The starting design was a 120-residue nanobody set against a carbonic anhydrase from Candidatus Sungbacteria, with all three of its CDR loops resting on a patch of helices and loops.

Target sequence: MKIITTSLRGQHILASPSSLDHYTAQAFVLRCFDDRFYAAFKSFLKSQSITSLDHSSVAGGAKIIASPEKEGDRDFILREIEKSVMLHGTTRVMLFTHYDCGAYGGLVRFDGDEARQLAFHEKELSRAAGIIKERFPNLALETYFIDKEGIVRVK

Starting nanobody: QVQLQESGGGLVQPGGSLRLSCTASESDFRLAAMGWYRQISGKERELVARIVIGNGVADYSDSVKGRFTITRDNTKNTVYLQMNSLKRGDTAVYYCNAQVFSRGYLIDIWGQGTQVTVSS

Co-folded model of the target and the binder:
Amino acid sequence: MKIITTSLRGQHILASPSSLDHYTAQAFVLRCFDDRFYAAFKSFLKSQSITSLDHSSVAGGAKIIASPEKEGDRDFILREIEKSVMLHGTTRVMLFTHYDCGAYGGLVRFDGDEARQLAFHEKELSRAAGIIKERFPNLALETYFIDKEGIVRVK
Amino acid sequence: QVQLQESGGGLVQPGGSLRLSCTASESDFRLAAMGWYRQISGKERELVARIVIGNGVADYSDSVKGRFTITRDNTKNTVYLQMNSLKRGDTAVYYCNAQVFSRGYLIDIWGQGTQVTVSS
């Protein structure tokens, strides 16, 4: 007969050890929390060999920088980027928005016009990029749009 | 104003060693990282080694891994670059760099540069 000892420390619902090693963040990443694009985002990280990152996921992604509902929301994300630099030595910022984003009103806002949607998101990403470049001029900056087929680098 | 005081460098034979140091003067700023970049004649400045002040993690270019070690002095704003097994290809001007936040803006501060020459 095996005696099973129960304790609060022995009651993990999932045993999954984590590394406690400190790291240098390869990027600070900001994307929308929309779950439809999570698999594409994970594939992107693998395709870029990104294994150590600081990650924020908020409604609208880069919208929180470009056109936040409140200015304090932008300030919050800018402080998170500062912390990523100070704590984890981030040298790169990656900003995302995506197709049919509810925070922007979805594709319906553009009357189903995918070209209008893309043009609008390009402007938003450009505005967010300008704000980041002003505050953090020595960080590499990349902007991306996630659509139905994958991820596009935006200039 | 933030200034970087650099020391070390000089002429050494292949296989030799040198130690560079760099101190950031105190001012109204928050120090995020320090390190060295080098400029080989005719080329752009390239990263050599960088250490994050907040967590002590160091990054190295592939060309110097295992030969160079960057460390920080926990009592000052000083970093050291120990350069071992020097090669002729390491001949360059080495610039100390500090990344600082000043009033919420991230800026780079550069030293004047230190010549390292590896020659027999």

Every structure described here was computed, and every binding outcome is a prediction drawn from those models, with nothing measured. Residues are numbered sequentially along each chain, not by an antibody scheme.

In CDR1, Arg30 formed a salt bridge with target Glu82 and, together with Ala32, lay against target Met86. CDR2 covered target residues 22 to 24 and 87 to 89, with hydrogen bonds from binder Arg50, Asn55 and Asp59 and nonpolar contacts from binder Val52 and Val57. In CDR3, Phe101 sat among target Glu82, Val85, Met86 and Phe136, while binder Tyr105, Leu106 and Asp108 followed the target stretch from Glu134 to Leu139.

## Candidate 1: Arg30Tyr/Tyr105Glu

These edits replaced the arginine paired with target Glu82 and the tyrosine lying against target Glu134 and Arg135. Their predicted effect on binding was strongly unfavorable, and the starting design was kept.

The nanobody could not be placed reliably, so no new contacts could be read. Losing a salt bridge and an aromatic contact together was a plausible cause, but this candidate could not separate the two.

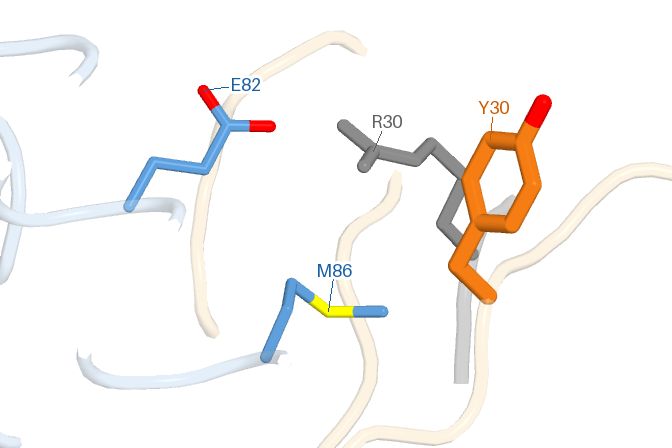
Arg30Tyr beside target Glu82 and Met86, with the old side chain gray, the new one orange and target residues blue, as in all the close-ups. Each close-up shows one of several predicted models, with close polar atoms joined by dashes; a bond that most other predictions lack is treated as absent in the text.

## Candidate 2: Gly54Ala/Asp108Gln

Binder Gly54 only grazed target Met86, while binder Asp108 touched and hydrogen-bonded to target Asn138. Modeled binding showed a gain over the starting design, and both edits were carried forward.

Ala54 now rested on target Leu87, and Gln108 stayed against target Asn138 without the hydrogen bond. A methyl group meeting a leucine may have helped, as may removing a charge from the interface, but neither edit was tested alone.

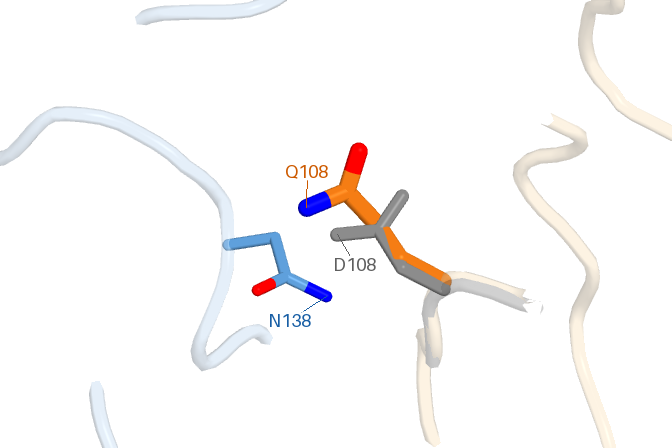
Asp108Gln beside target Asn138.

## Candidate 3: Val52Ile/Tyr105Arg

Binder Val52 sat on target His88 and Gly89, and binder Tyr105 on target Glu134 and Arg135. The expected effect of editing both was much weaker binding than in the best design so far, so neither edit was kept.

Ile52 retained the valine's contacts and reached target Thr24. Arg105 traded the ring's packing for a hydrogen bond to the backbone of target Glu134, and the backbone of binder Gly104 bonded to target Arg135. Crowding by the isoleucine or loss of the ring may have outweighed these additions.

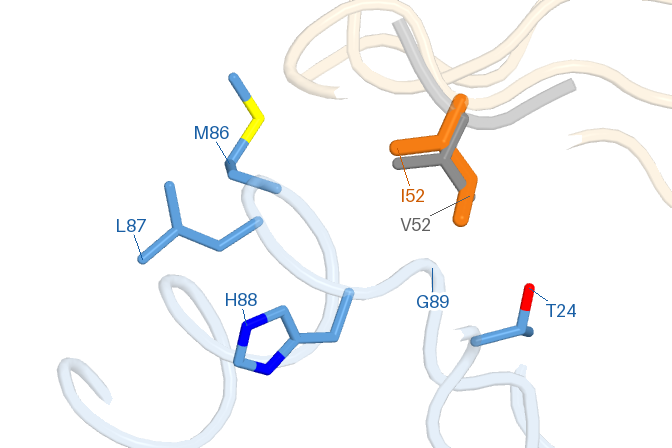
Val52Ile with target Thr24 and Met86 through Gly89.

## Candidate 4: Arg30Gly

This edit removed the side chain that bridged to target Glu82 and leaned on target Met86. According to the model, it probably lowered affinity, and it was dropped.

Gly30 made only glancing contact with target Met86. Arginine seemed to do two jobs here, with its charged tip meeting the glutamate and its long stem suiting the methionine.

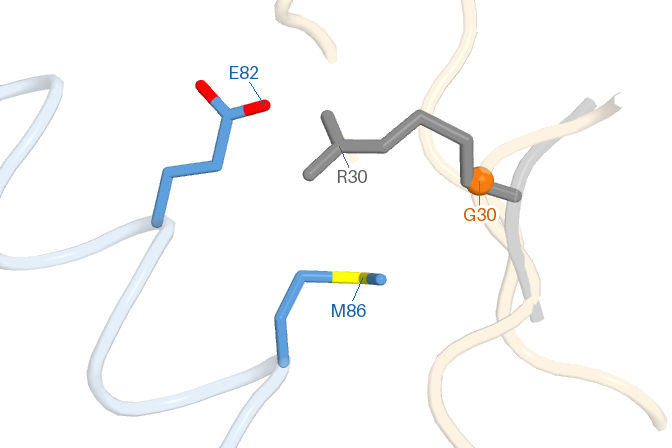
Arg30Gly beside target Glu82 and Met86.

## Candidate 5: Ala33Val

Ala33, in CDR1, had no consistent contact with the target. The model estimated that valine there improved binding, and this candidate became the best design so far.

Val33 just brushed target Val85 and Gly89, while binder Val57 gained a contact with target Thr24. The branched side chain may have filled spare room and settled the neighboring CDR2, since its own contacts seemed too light to explain much.

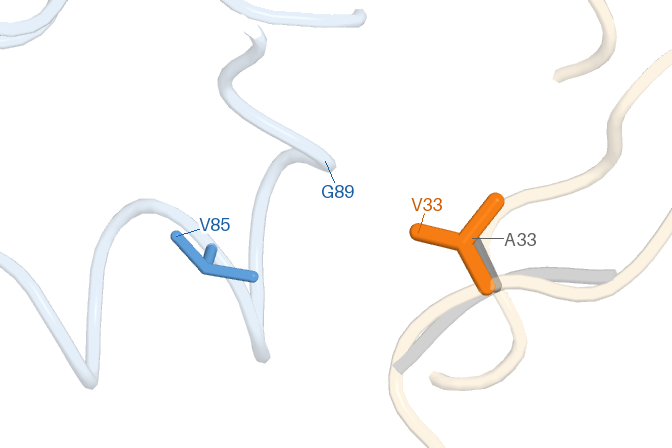
Ala33Val near target Val85 and Gly89.

## Candidate 6: Ile107His

Ile107, in CDR3, lay just within reach of target Asn138. Once histidine was introduced, the nanobody was predicted to bind more tightly, and the edit was carried forward.

His107 had no lasting contact with the target, so the contacts did not explain the gain. A more polar residue may simply have suited this part of the loop.

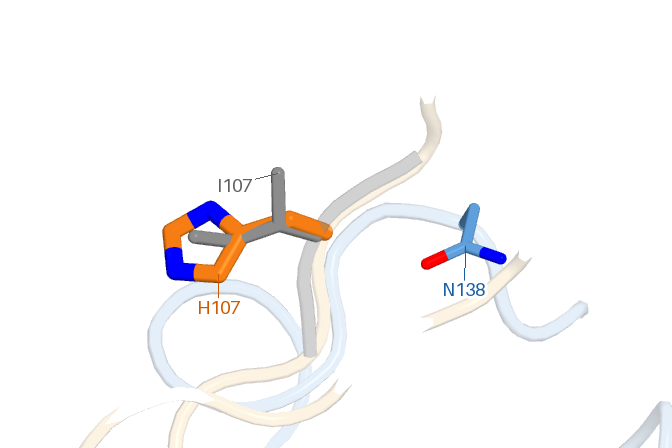
Ile107His near target Asn138.

## Candidate 7: Phe29Tyr

This edit added a hydroxyl to a CDR1 ring that made no regular contact with the target. Its computed effect on binding was about nil, and Phe29 was retained.

Tyr29 also stayed clear of the target, which presumably left the hydroxyl with nothing to contribute across the interface.

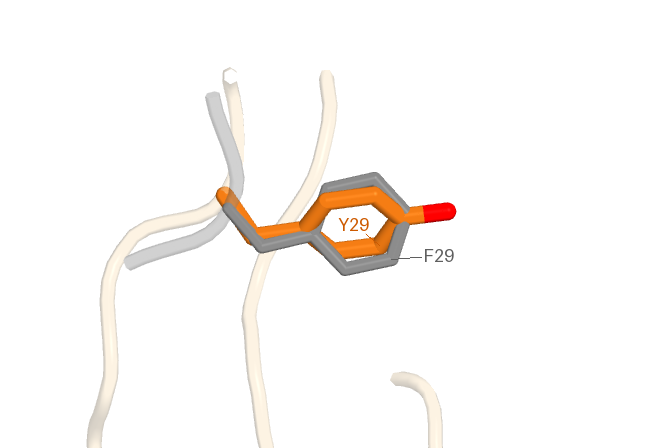
Phe29Tyr, with no target residue near enough to draw.

## Candidate 8: Leu31Pro/Leu106Val

Binder Leu31 skimmed target Met86. Binder Leu106 nestled against target Phe136, Asn138 and Leu139 and shared a backbone-to-backbone hydrogen bond with target Arg135. Predicted binding showed a large loss relative to the best design so far, and both edits were discarded.

No trustworthy arrangement of the complex emerged. Proline could have distorted CDR1, and the shorter valine could have fallen short of the leucine's partners, but the share of each was unknown.

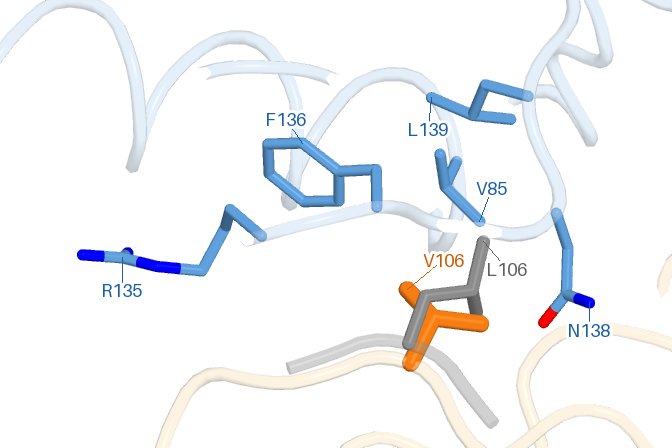
Leu106Val among target Val85, Arg135, Phe136, Asn138 and Leu139.

## Candidate 9: Arg50Lys

Arg50, in CDR2, hydrogen-bonded to the backbone of target Gly89. The predicted effect of substituting lysine was weaker binding, so the arginine stayed.

Lys50 only grazed target Gly89 and Thr91, and binder Val52 lost its contact with that glycine. Because the positive charge was preserved, arginine's reach and hydrogen-bonding geometry were probably what mattered.

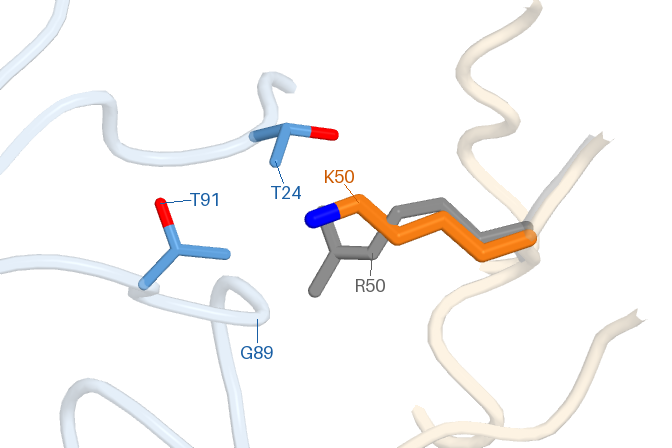
Arg50Lys with target Thr24, Gly89 and Thr91.

## Candidate 10: Arg50Leu

The same arginine, bonded to target Gly89, was next exchanged for a nonpolar residue. By the model's account, this probably lowered affinity a great deal, and the edit was rejected.

Leu50 had no stable contact with the target. Shorter than lysine and without a side-chain hydrogen-bond donor, it fitted the inference that this position needed a long, polar reach.

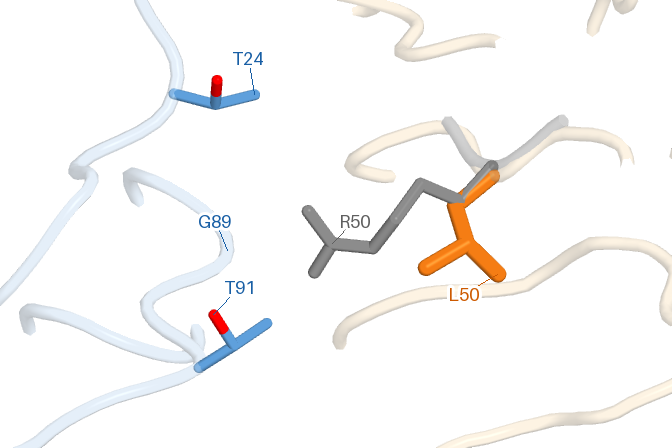
Arg50Leu with target Thr24, Gly89 and Thr91.

## Candidate 11: Asn55Tyr

Asn55, in CDR2, touched target His22 and hydrogen-bonded to the backbones of target Tyr23 and Leu87. The model estimated that tyrosine left binding roughly unchanged, and the edit was not adopted.

Tyr55 gave up both hydrogen bonds but lay against target His22, Leu87 and His88. Broader packing apparently made up for the lost polar contacts.

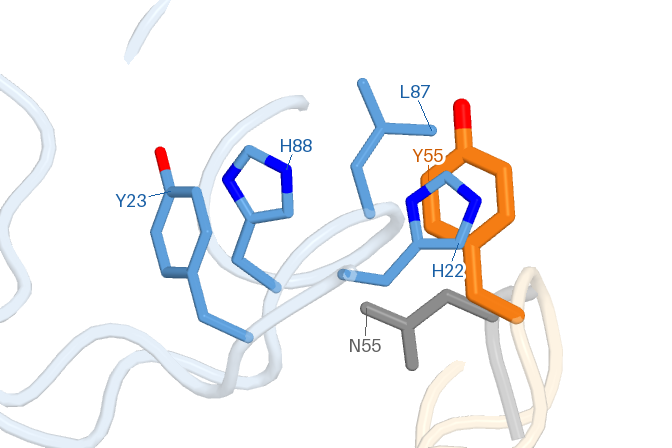
Asn55Tyr among target His22, Tyr23, Leu87 and His88.

## Candidate 12: Ala32Phe

By now Ala32, in CDR1, rested on target Val85 as well as Met86. With phenylalanine in its place, the nanobody became a much weaker binder in the prediction, and alanine was kept.

Phe32 contacted target Glu82, Val85 and Met86, and the backbone of binder Gly104 gained a hydrogen bond to target Arg135. However, binder Arg30 came off target Met86, and binder Phe101 came off target Val85 and Met86. The new ring seemed to displace neighbors that already used this surface well.

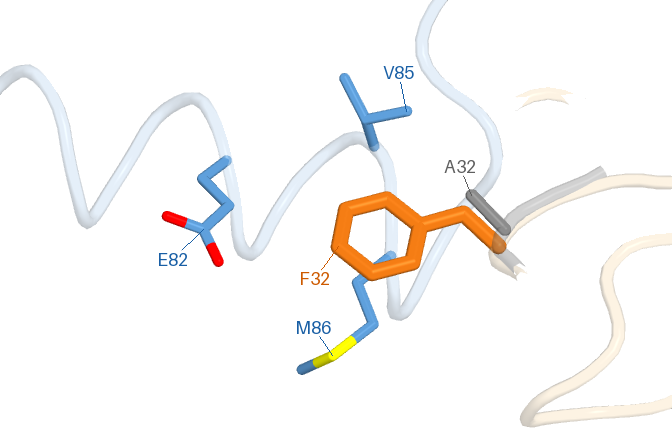
Ala32Phe against target Glu82, Val85 and Met86.

## Candidate 13: Phe101Ser

The ring of Phe101, in CDR3, spanned target Glu82, Val85, Met86 and Phe136. The modeled effect of replacing it with serine was unfavorable, and the edit was set aside.

Ser101 hydrogen-bonded to target Glu82 and still touched target Met86. Farther along the loop, Tyr105 lost target Glu134, and Leu106 lost both target Leu139 and its backbone bond to target Arg135. The ring probably covered a hydrophobic patch while also holding CDR3 in position.

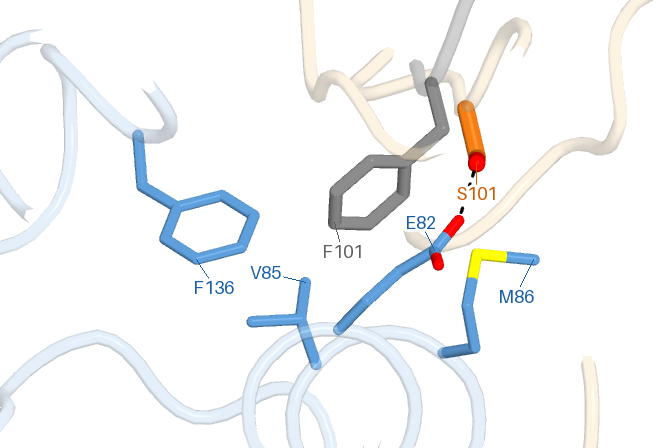
Phe101Ser among target Glu82, Val85, Met86 and Phe136.

## Candidate 14: Gly104Asp

Gly104, in CDR3, had only faint contact with target Glu82, Arg135 and Phe136. Computed binding for the aspartate variant fell below that of the best design so far, and glycine remained.

Asp104 brought a negative charge close to target Glu82. Repulsion was the likely cause, though the loop may also have needed glycine's flexibility.

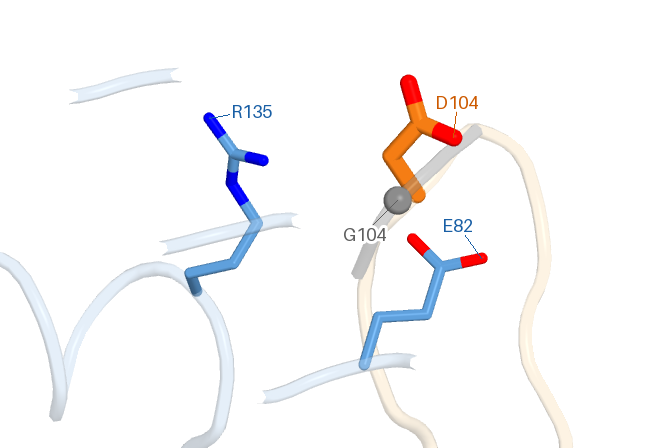
Gly104Asp near target Glu82 and Arg135.

## Candidate 15: Val52His

This edit put a polar ring where the CDR2 valine met target His88 and Gly89. Its expected effect was far weaker binding, and it was not kept.

The model found no dependable placement for the nanobody, leaving the cause uncertain. A tight space suited to a small side chain would fit both this result and the earlier candidate containing Ile52.

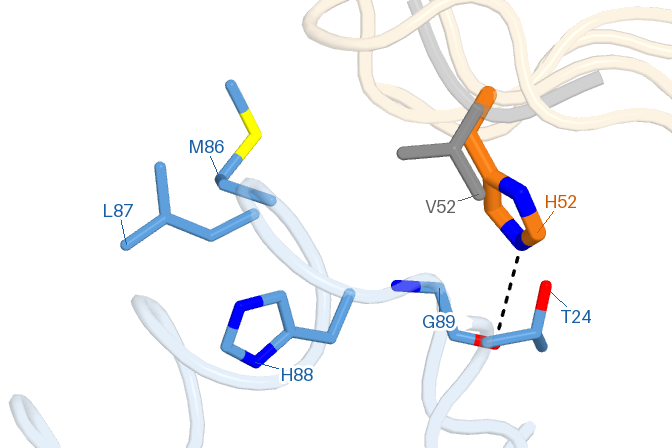
Val52His with target Thr24 and Met86 through Gly89.

## Candidate 16: Tyr105Glu

The CDR3 tyrosine lying across target Glu134 and Arg135 was now edited alone. In the model, glutamate probably reduced affinity, so tyrosine stayed.

Glu105 touched target Arg135 without forming a salt bridge and lost target Glu134. As with Arg105 earlier, a charged chain seemed a poor substitute for a broad ring. The loss was smaller than in candidate 1, hinting that Arg30Tyr had contributed there, although the parent designs differed.

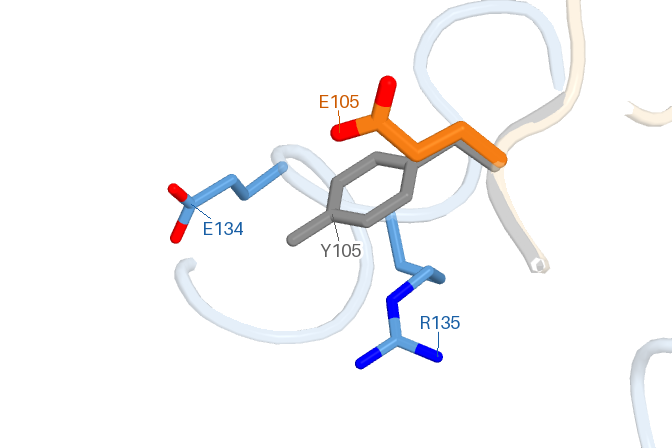
Tyr105Glu beside target Glu134 and Arg135.

## Candidate 17: Leu106Tyr

Binder Leu106 lay against target Phe136, Asn138 and Leu139, with its backbone bonded to that of target Arg135. Once tyrosine replaced it, the nanobody was predicted to bind far more weakly, and the edit was dropped.

Tyr106 kept those contacts and added target Val85. Binder His107 gained a backbone hydrogen bond to target Asn138, and binder Tyr105 moved from target Glu134 to Pro137. The contacts alone did not explain the loss, though the larger ring may have pushed CDR3 into a strained position.

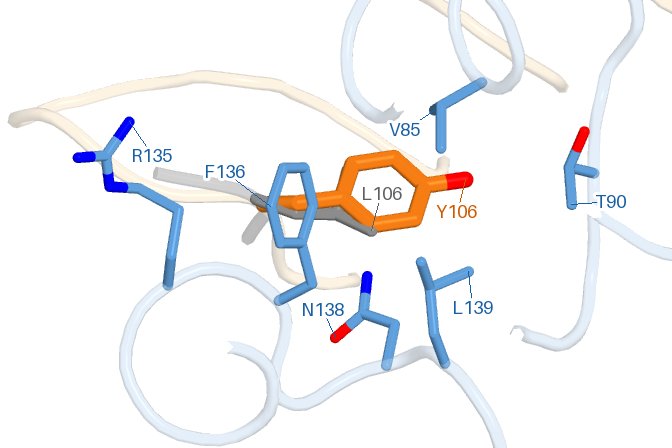
Leu106Tyr among target Val85, Thr90, Arg135, Phe136, Asn138 and Leu139.

## The final design

The best design overall was candidate 6, which carried Ala33Val/Gly54Ala/Ile107His/Asp108Gln.

Final sequence: QVQLQESGGGLVQPGGSLRLSCTASESDFRLAVMGWYRQISGKERELVARIVIANGVADYSDSVKGRFTITRDNTKNTVYLQMNSLKRGDTAVYYCNAQVFSRGYLHQIWGQGTQVTVSS

It was predicted to bind far better than the starting design, and its interface was modeled with confidence. Most original contacts survived, and the unedited binder Gln99 now hydrogen-bonded to target Asn138.

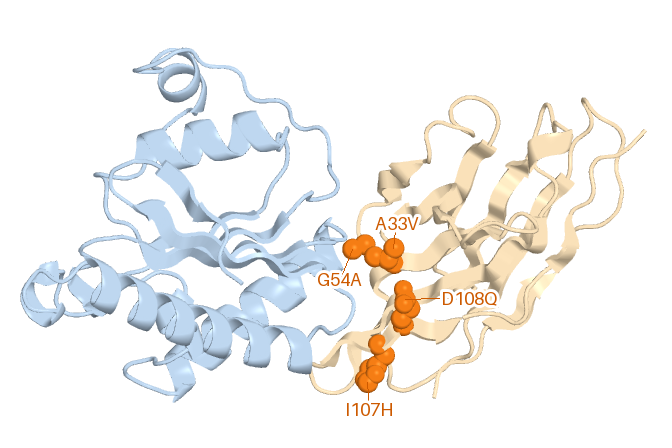
The final complex, with the target pale blue, the binder pale orange and the side chains that differ from the start as orange spheres.

## What this target wants from a binder

On the target helix bearing Glu82, Val85 and Met86, the predictions favored a long, positive Arg30, a small Ala32 and an aromatic Phe101 in the binder. Along target residues 134 to 139, they favored the ring of binder Tyr105 and the medium-sized aliphatic chain of binder Leu106. In CDR2, they favored Arg50 reaching the backbone of target Gly89, with a compact Val52 alongside, while position 55 accepted either asparagine or tyrosine.

The predicted gains came from around this core: valine at binder position 33, histidine at 107, and alanine at 54 together with glutamine at 108. The predictions argued against bulky rings at binder positions 32, 52 and 106, shorter replacements for either arginine, loss of the rings at 101 and 105, and a negative charge at 104 beside target Glu82.